# Nanobody mutations at the surface of an IS200-like transposase domain

An aspartate flanked by a phenylalanine and a glutamate marked the helix at the center of this site on a bacterial transposase IS200-like domain-containing protein. The same helix carried a hydrophobic patch, with strands and loops alongside. The binder was a 126-residue nanobody (VHH).

Target sequence: MSHTYAQNMIHVVFSTKDRRKSISLEFQPKMWAYSAAICKKQGIFVHAVGGMEDHVHFLIQVPPTMALAKAVLAIKSNSSRWANEEGHTFAWQQGCAPFSVSASIVPAVVRYIRDQKAHHRKMSFDEEFLVLLKKHGIEFDPNFVFG

Starting nanobody: QVQLVESGGGLVQAGDSLRLSCAASGRASGYPLMGWFRQALGKEREFVAVIALSSDVAYYTDSVKGRFTISRDNAKNTVYLQMNSLKPEDTAVYYCARGRVDPRYSISSEETYPYWGQGTQVTVSS

Predicted structure:
């Protein structure tokens, strides 16, 4: 096969356990950088990672041979363990919200994820989540559980 | 404690409009979603609509899109459900609910909403 143009572009959102503000402003760059490194090691291409003190956004490209659940599990389990080893009291909330992303809107989603601090000066996570639901018009699976 | 009090239910004719109100009291700053569910006789309770209390952003079940509008009054801590073009199949007990995003559950799932009102009956006759 000369070329396979199969892409699973997913905007994934998940939160800290109980919506605790466990990702301090000082810790965020390290958490985002470490999470990106986890993705690279696992063969998951990360277009963007960003978030706030109580939630995170990823735009990732999951290989066709890898289940999304496996990708998210790898990110969550490794980042949680590392954060605790670094002296933070940290856990992710079970579950995630995946949103399929077409190639044509990737640059806009990347910008959105990189500008999270600006967005959340005026918008709560709950409001942001309803906006995402409206934009995508999709039901996501609430039983998508990762430890 | 959060208290939710519904009002505005009643008996109307098909094609009529009705406006439900849900007044919230108590401190609930961590629960910025308010919504409506309904339960018809012999059926499971189903999601109708939800609004973020800080904005006009709302989400609706398909069967009410274009007919029902959820809105809020910031000064009164009250959420409204304007129900237009009512049909007999809209007959149900309507419940106000309050919650917050939890990635374990769908926004349309009862588990998202730990706080509930007692319900108000809407009956639409043909």
């Amino acid at each position: 096969m000369s070329h396979t143009y199969a892409q699973n572009m997913i905007h994934v959102v998940f939160s800290t356990k109980d919506r605790r503000k466990s990702i301090s402003l000082e810790f965020q760059p390290k958490m985002w950088a470490y999470s990106a490194a986890i993705c690279k090691k696992q063969g998951i291409f990360v277009h963007a990672v960003g978030g706030m003190e109580d939630h995170v956004h990823f735009l990732i490209q999951v290989p066709p041979t890898m289940a999304l659940a496996k990708a998210v599990l790898a990110i969550k389990s490794n980042s949680s363990r590392w954060a605790n080893e670094e002296g933070h009291t940290f856990a992710w909330q079970q579950g995630c919200a995946p949103f399929s992303v077409s190639a044509s809107i990737v640059p806009a989603v990347v910008r959105y994820i990189r500008d999270q601090k600006a967005h959340h000066r005026k918008m709560s996570f709950d409001e942001e989540f309803l906006v995402l639901l409206k934009k995508h018009g999709i039901e996501f699976d609430p039983n998508f559980v990762f430890g | 404690q959060v208290q939710l009090v519904e009002s505005g239910g009643g008996l109307v004719q098909a094609g009529d409009s009705l406006r439900l109100s849900c007044a919230a009291s108590g401190r609930a700053s961590g629960y910025p979603l308010m919504g409506w569910f309904r339960q018809a006789l012999g059926k499971e309770r189903e999601f109708v609509a939800v609004i973020a209390l800080s904005s006009d952003v709302a989400y609706y079940t398909d069967s009410v899109k274009g007919r029902f509008t959820i809105s809020r009054d910031n000064a009164k801590n009250t959420v409204y459900l304007q129900m237009n073009s009512l049909k007999p199949e809209d007959t149900a007990v309507y419940y106000c609910a309050r919650g917050r995003v939890d990635p374990r559950y769908s926004i349309s799932s009862e588990e998202t909403y730990p706080y509930w009102g007692q319900g108000t009956q809407v009956t639409v006759s043909s």

All structures were predicted, and every verdict on binding was computed from them rather than measured. Residues were numbered sequentially along each chain, not by an antibody scheme. Each mutant was compared with the parent sequence, meaning the best design at that point.

## Around target D126

R100E changed a CDR3 arginine that only grazed target D18, R19 and D126. By the model's reckoning, the mutant was a much weaker binder than the parent sequence, and it was dropped. It could not be placed reliably on the target. A negative charge near two target aspartates may have been repelled.

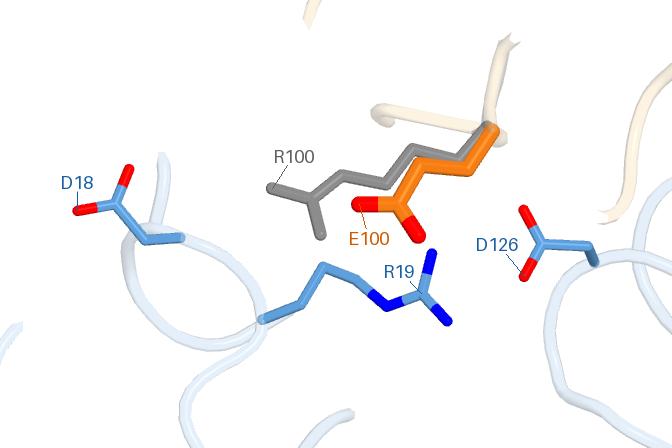
R100E laid onto the earlier design's pose near target D18, R19 and D126, with the old side chain gray, the new one orange and target residues blue. In every panel, a dashed line is a polar contact in that particular model; the text goes by what most predictions agree on, which may be fewer bonds.

L33N+S106G replaced a CDR1 leucine resting on target D126 and L130, and a CDR3 serine with no consistent contact. Against the parent sequence, the pair likely lost heavily on binding and was discarded. No dependable binding mode emerged. Either the lost hydrophobic packing or a more flexible CDR3 could have been responsible.

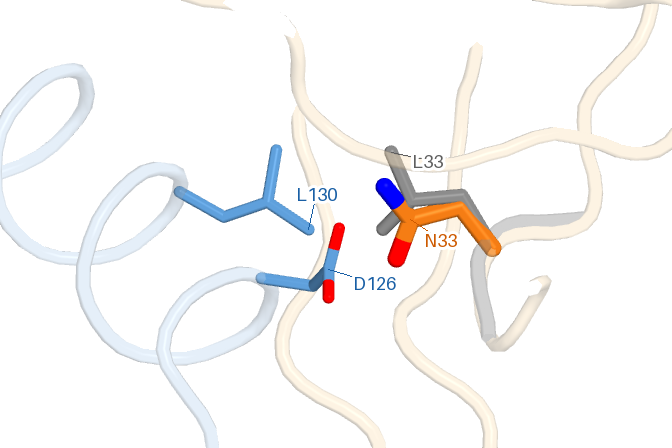
L33N beside target D126 and L130.

R100A+S106T altered the lightly touching arginine together with the unengaged serine. Upon these mutations, the complex was predicted to form far less readily, so the parent sequence stayed. The mutant's placement was again uncertain. The sparse original contacts did not explain the loss, and neither mutation was tested alone.

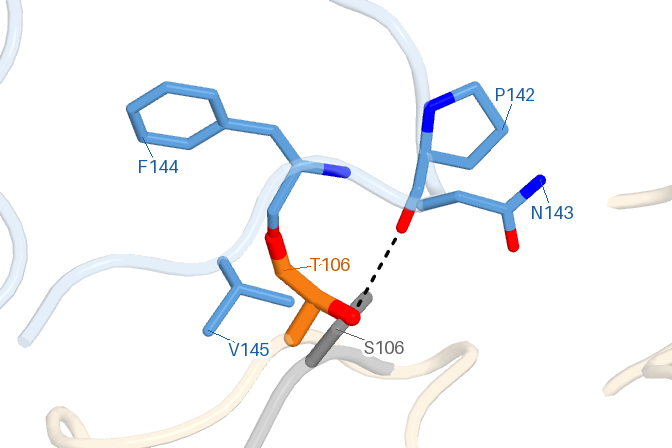
S106T near target P142, N143, F144 and V145.

P32N replaced a CDR1 proline that lay against target D126. The modelled interface after this mutation was plausibly more stable, and the mutant became the parent sequence. N32 kept the packing and added a hydrogen bond to D126, while binder P103 gained contact with target Q93. Proline cannot donate a hydrogen bond, so asparagine probably suited the carboxylate better.

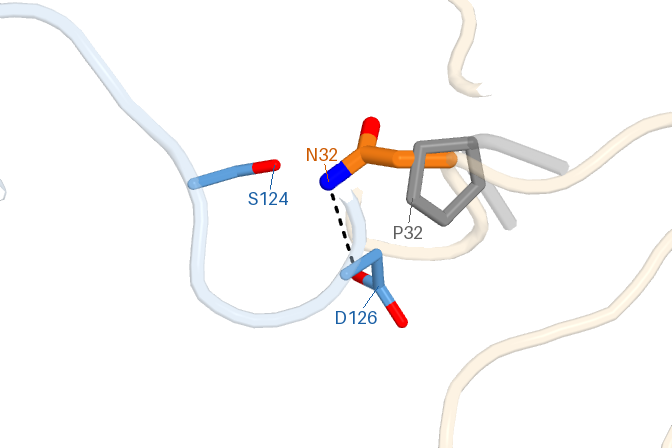
P32N with target S124 and D126.

## CDR3 along the target's strands and loops

L53R+P103L changed a CDR2 leucine without a lasting contact and a CDR3 proline lying on target F14, S15, Q93 and G95. What followed for predicted binding was a large enhancement, and both mutations were carried forward. L103 packed against target F14, G95, C96 and F129, whereas R53 only brushed target E127.

Elsewhere, the backbones of binder N32 and S54 gained hydrogen bonds to target D126 and E127, respectively. Binder V57 traded target E127 for K134, V50 left target L130, and S55 lost its hydrogen bond to E127. Leucine may have filled the space between the phenylalanines better, but the gain could not be assigned to either mutation alone.

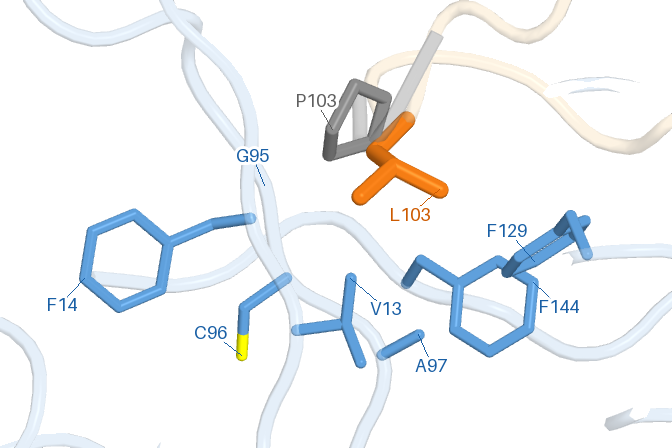
P103L among target V13, F14, G95, C96, A97, F129 and F144.

R104S shortened a CDR3 arginine that leaned on target Q93 and Q94. It seemed from the prediction that this left affinity lower, and the mutation was not kept. S104 formed hydrogen bonds to Q93 and the Q94 backbone, but binder L103 lost contact with target G95. The new bonds apparently did not make up for the packing of the long side chain.

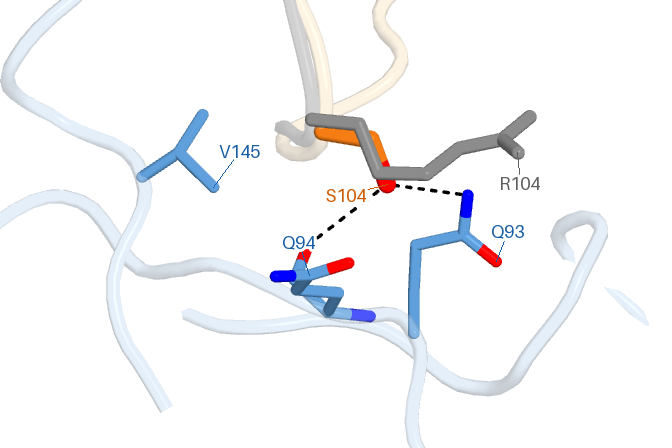
R104S near target Q93, Q94 and V145.

R100H replaced an arginine that by now packed on target R19 and hydrogen-bonded to the backbone of target D18. By the model's reckoning, the mutant bound about as well as the parent sequence, which was retained. H100 kept only the R19 contact, and binder S54 exchanged a hydrogen bond to target E127 for packing. The bond to D18 therefore appeared dispensable.

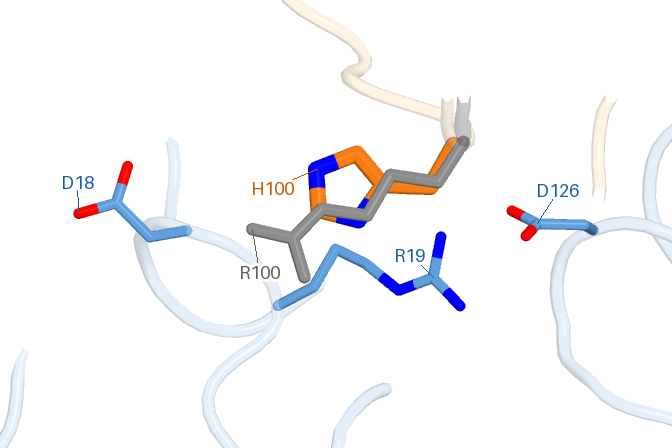
R100H beside target D18, R19 and D126.

L103N put a polar side chain of similar size in place of the leucine touching target F14, G95, C96 and F129. Against the parent sequence, it likely lost on binding, and leucine stayed. N103 packed on target F14, Q93, G95 and C96, and hydrogen-bonded to the S15 side chain and the backbones of S15, Q93, Q94 and G95. However, it no longer reached F129. Hydrophobic packing seemed worth more here than these bonds, perhaps because burying an amide means stripping it of water.

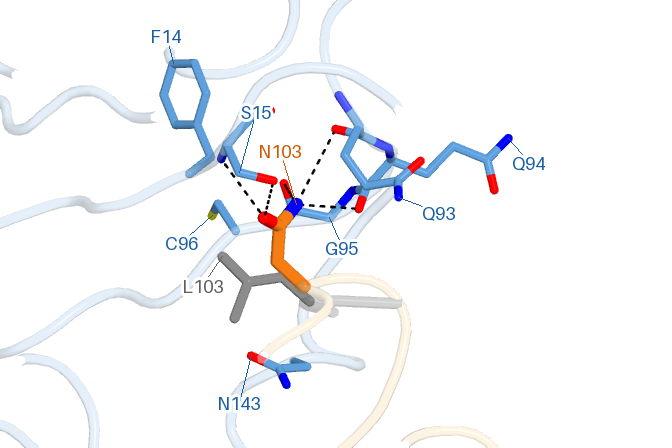
L103N among target F14, S15, Q93, Q94, G95, C96 and N143.

## The target helix and its neighboring loops

S54H changed a CDR2 serine that hydrogen-bonded to target E127 through both backbone and side chain. Upon this mutation, the complex was predicted to form more readily, and the mutant became the parent sequence. H54 kept the backbone bond and packed against E127, while the backbone of binder R53 gained a bond to the same glutamate. The broader ring and the added backbone bond probably outweighed the lost hydroxyl.

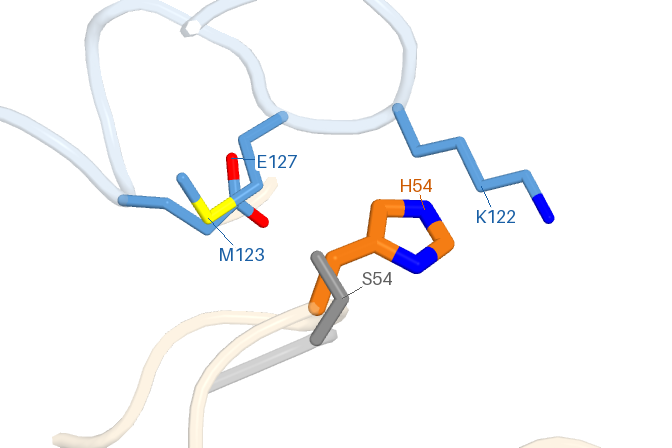
S54H near target K122, M123 and E127.

Y59P removed a CDR2 tyrosine that packed on target I138 and E139 and hydrogen-bonded to the I138 backbone. The modelled interface was plausibly as stable as before, and the mutation was not adopted. P59 touched target L130 instead, and binder I107 gained contact with target F140. These hydrophobic contacts may have offset what the tyrosine had supplied.

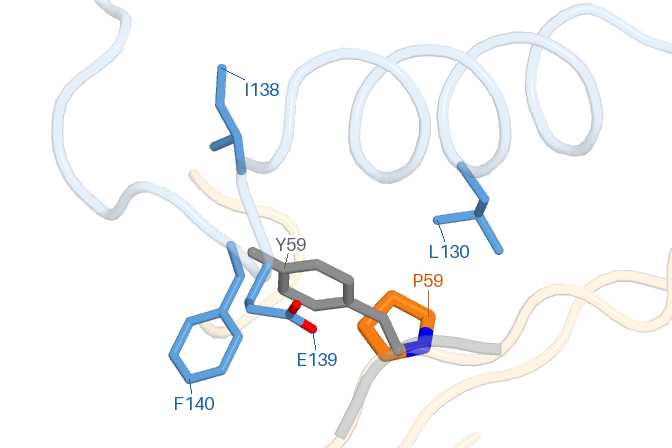
Y59P with target L130, I138, E139 and F140.

R100Q placed a neutral amide where arginine touched target R19 and bonded to the D18 backbone. The predicted consequence for binding was no net effect, so arginine remained. Like histidine, Q100 kept only the packing on R19. A positive charge thus seemed unnecessary in this background, although the earlier glutamate and alanine mutants had been made on the starting design and were not directly comparable.

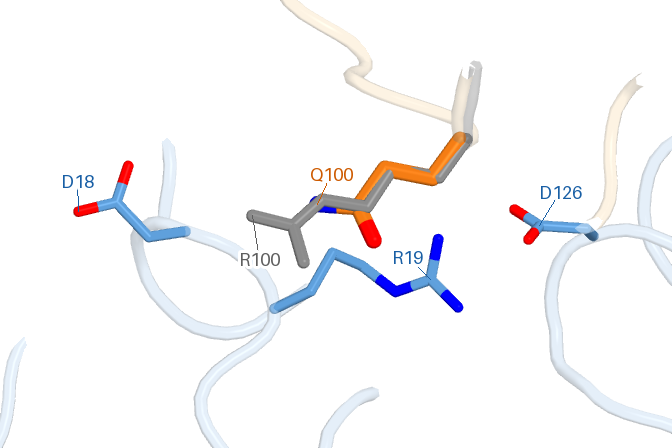
R100Q beside target D18, R19 and D126.

V101I enlarged a CDR3 valine that packed on target F125, D126 and F129 and made backbone hydrogen bonds to target R19 and D126. This seemed to leave computed affinity where it was, and valine was kept. I101 reproduced all those contacts, although binder L103 lost touch with target F14. The site apparently had room for the extra carbon but offered no net reward for it.

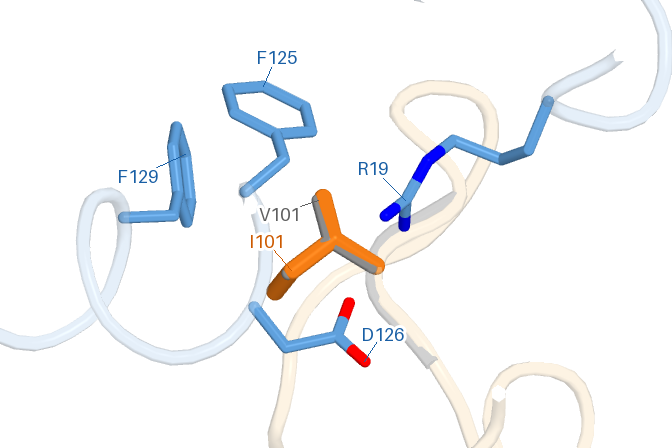
V101I among target R19, F125, D126 and F129.

Y59F removed the hydroxyl from the tyrosine that bonded to the target I138 backbone and lay on I138 and E139. By the model's reckoning, the mutant was about as good a binder as the parent sequence, which stood. F59 packed on target L130, L133, K134 and E139. Binder F47 reached target F140, while binder V57 left target V131. As with proline, alternative packing seemed to replace the hydrogen bond.

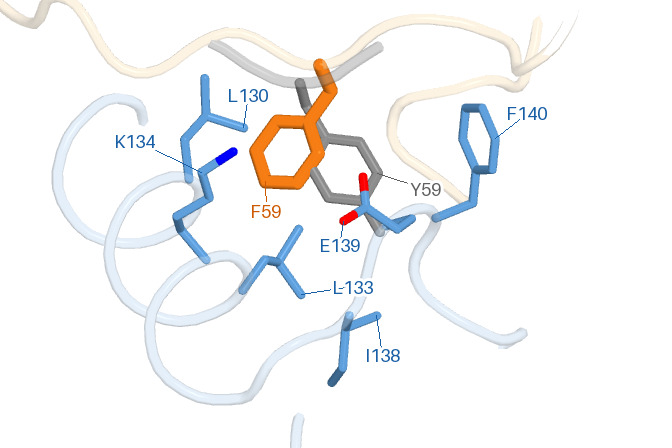
Y59F with target L130, L133, K134, I138, E139 and F140.

## CDR1 and CDR3 contacts

L33K+S106K replaced the leucine on target D126 and L130, and a serine that by now packed against and hydrogen-bonded to target D141. Against the parent sequence, the pair likely lost by a wide margin on binding and was rejected. The nanobody shifted, leaving K33 without a stable contact and K106 on target N143.

Binder N32 lost its packing and hydrogen bonds with D126. In the new position, binder H54 touched target M123 and gained a hydrogen bond to E127, and binder V101 touched L130. Although both lysines replaced residues that had touched aspartates, neither paired with one. Their length or charge may have disrupted the fit, but their separate effects were unresolved.

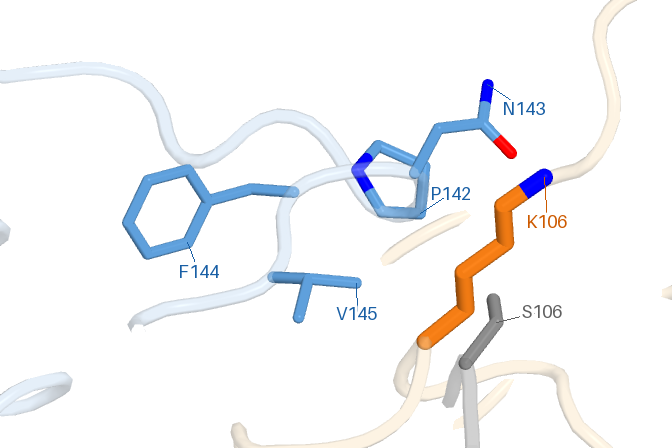
S106K near target P142, N143, F144 and V145, with the old binder laid onto the new pose.

R104Y substituted an aromatic ring for the arginine lying on target Q93 and Q94. Upon this mutation, the complex was predicted to form less readily, and arginine was retained. Y104 packed on target Q94 and V145, while binder R100 and D102 gained packing on target D18 and Q93, respectively. As with R104S, binder L103 lost target G95, suggesting that arginine helped seat this stretch of CDR3.

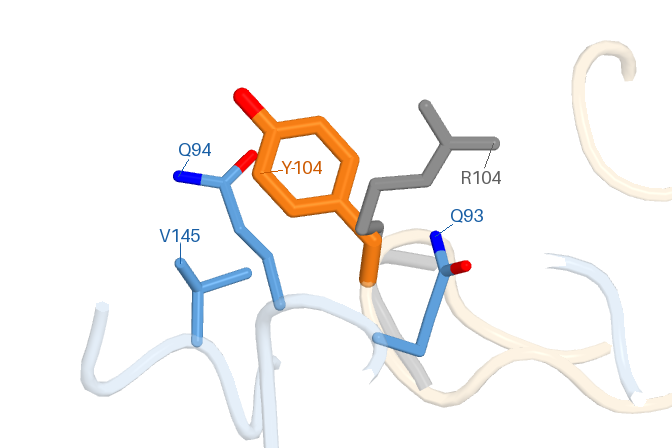
R104Y near target Q93, Q94 and V145.

## The resulting interface

The best design carried P32N+L53R+S54H+P103L. It was predicted to bind far better than the starting nanobody, and its interface was modelled with confidence.

Final nanobody: QVQLVESGGGLVQAGDSLRLSCAASGRASGYNLMGWFRQALGKEREFVAVIARHSDVAYYTDSVKGRFTISRDNAKNTVYLQMNSLKPEDTAVYYCARGRVDLRYSISSEETYPYWGQGTQVTVSS

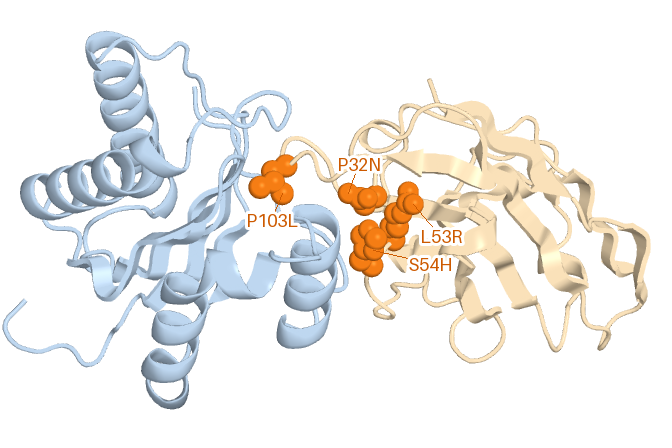
The whole final complex, with the target pale blue, the binder pale orange and side chains that differ from the start as orange spheres.

The predictions favored a binder that engaged both acidic residues of the target helix. Asparagine at binder position 32 supplied hydrogen bonds to target S124 and D126. Target E127 was held by the backbones of binder R53 and H54, with histidine preferred to serine at 54.

Beside these polar contacts, the models favored aliphatic side chains: leucine at binder position 103 against target F14 and F129, and valine or isoleucine at 101 against target F125 and F129. Binder L33, V57 and I107 covered the patch around target L130, though none was mutated alone. Arginine was preferred at 104, along target Q93 and Q94. Position 59 accepted tyrosine, phenylalanine or proline, and in the later designs position 100 accepted arginine, histidine or glutamine.

The predictions argued against glutamate at 100, asparagine at 103, and serine or tyrosine at 104. They also disfavored changing L33 or R100 together with S106 in the combinations tried. Extra hydrogen bonds were not enough where they came at the expense of packing.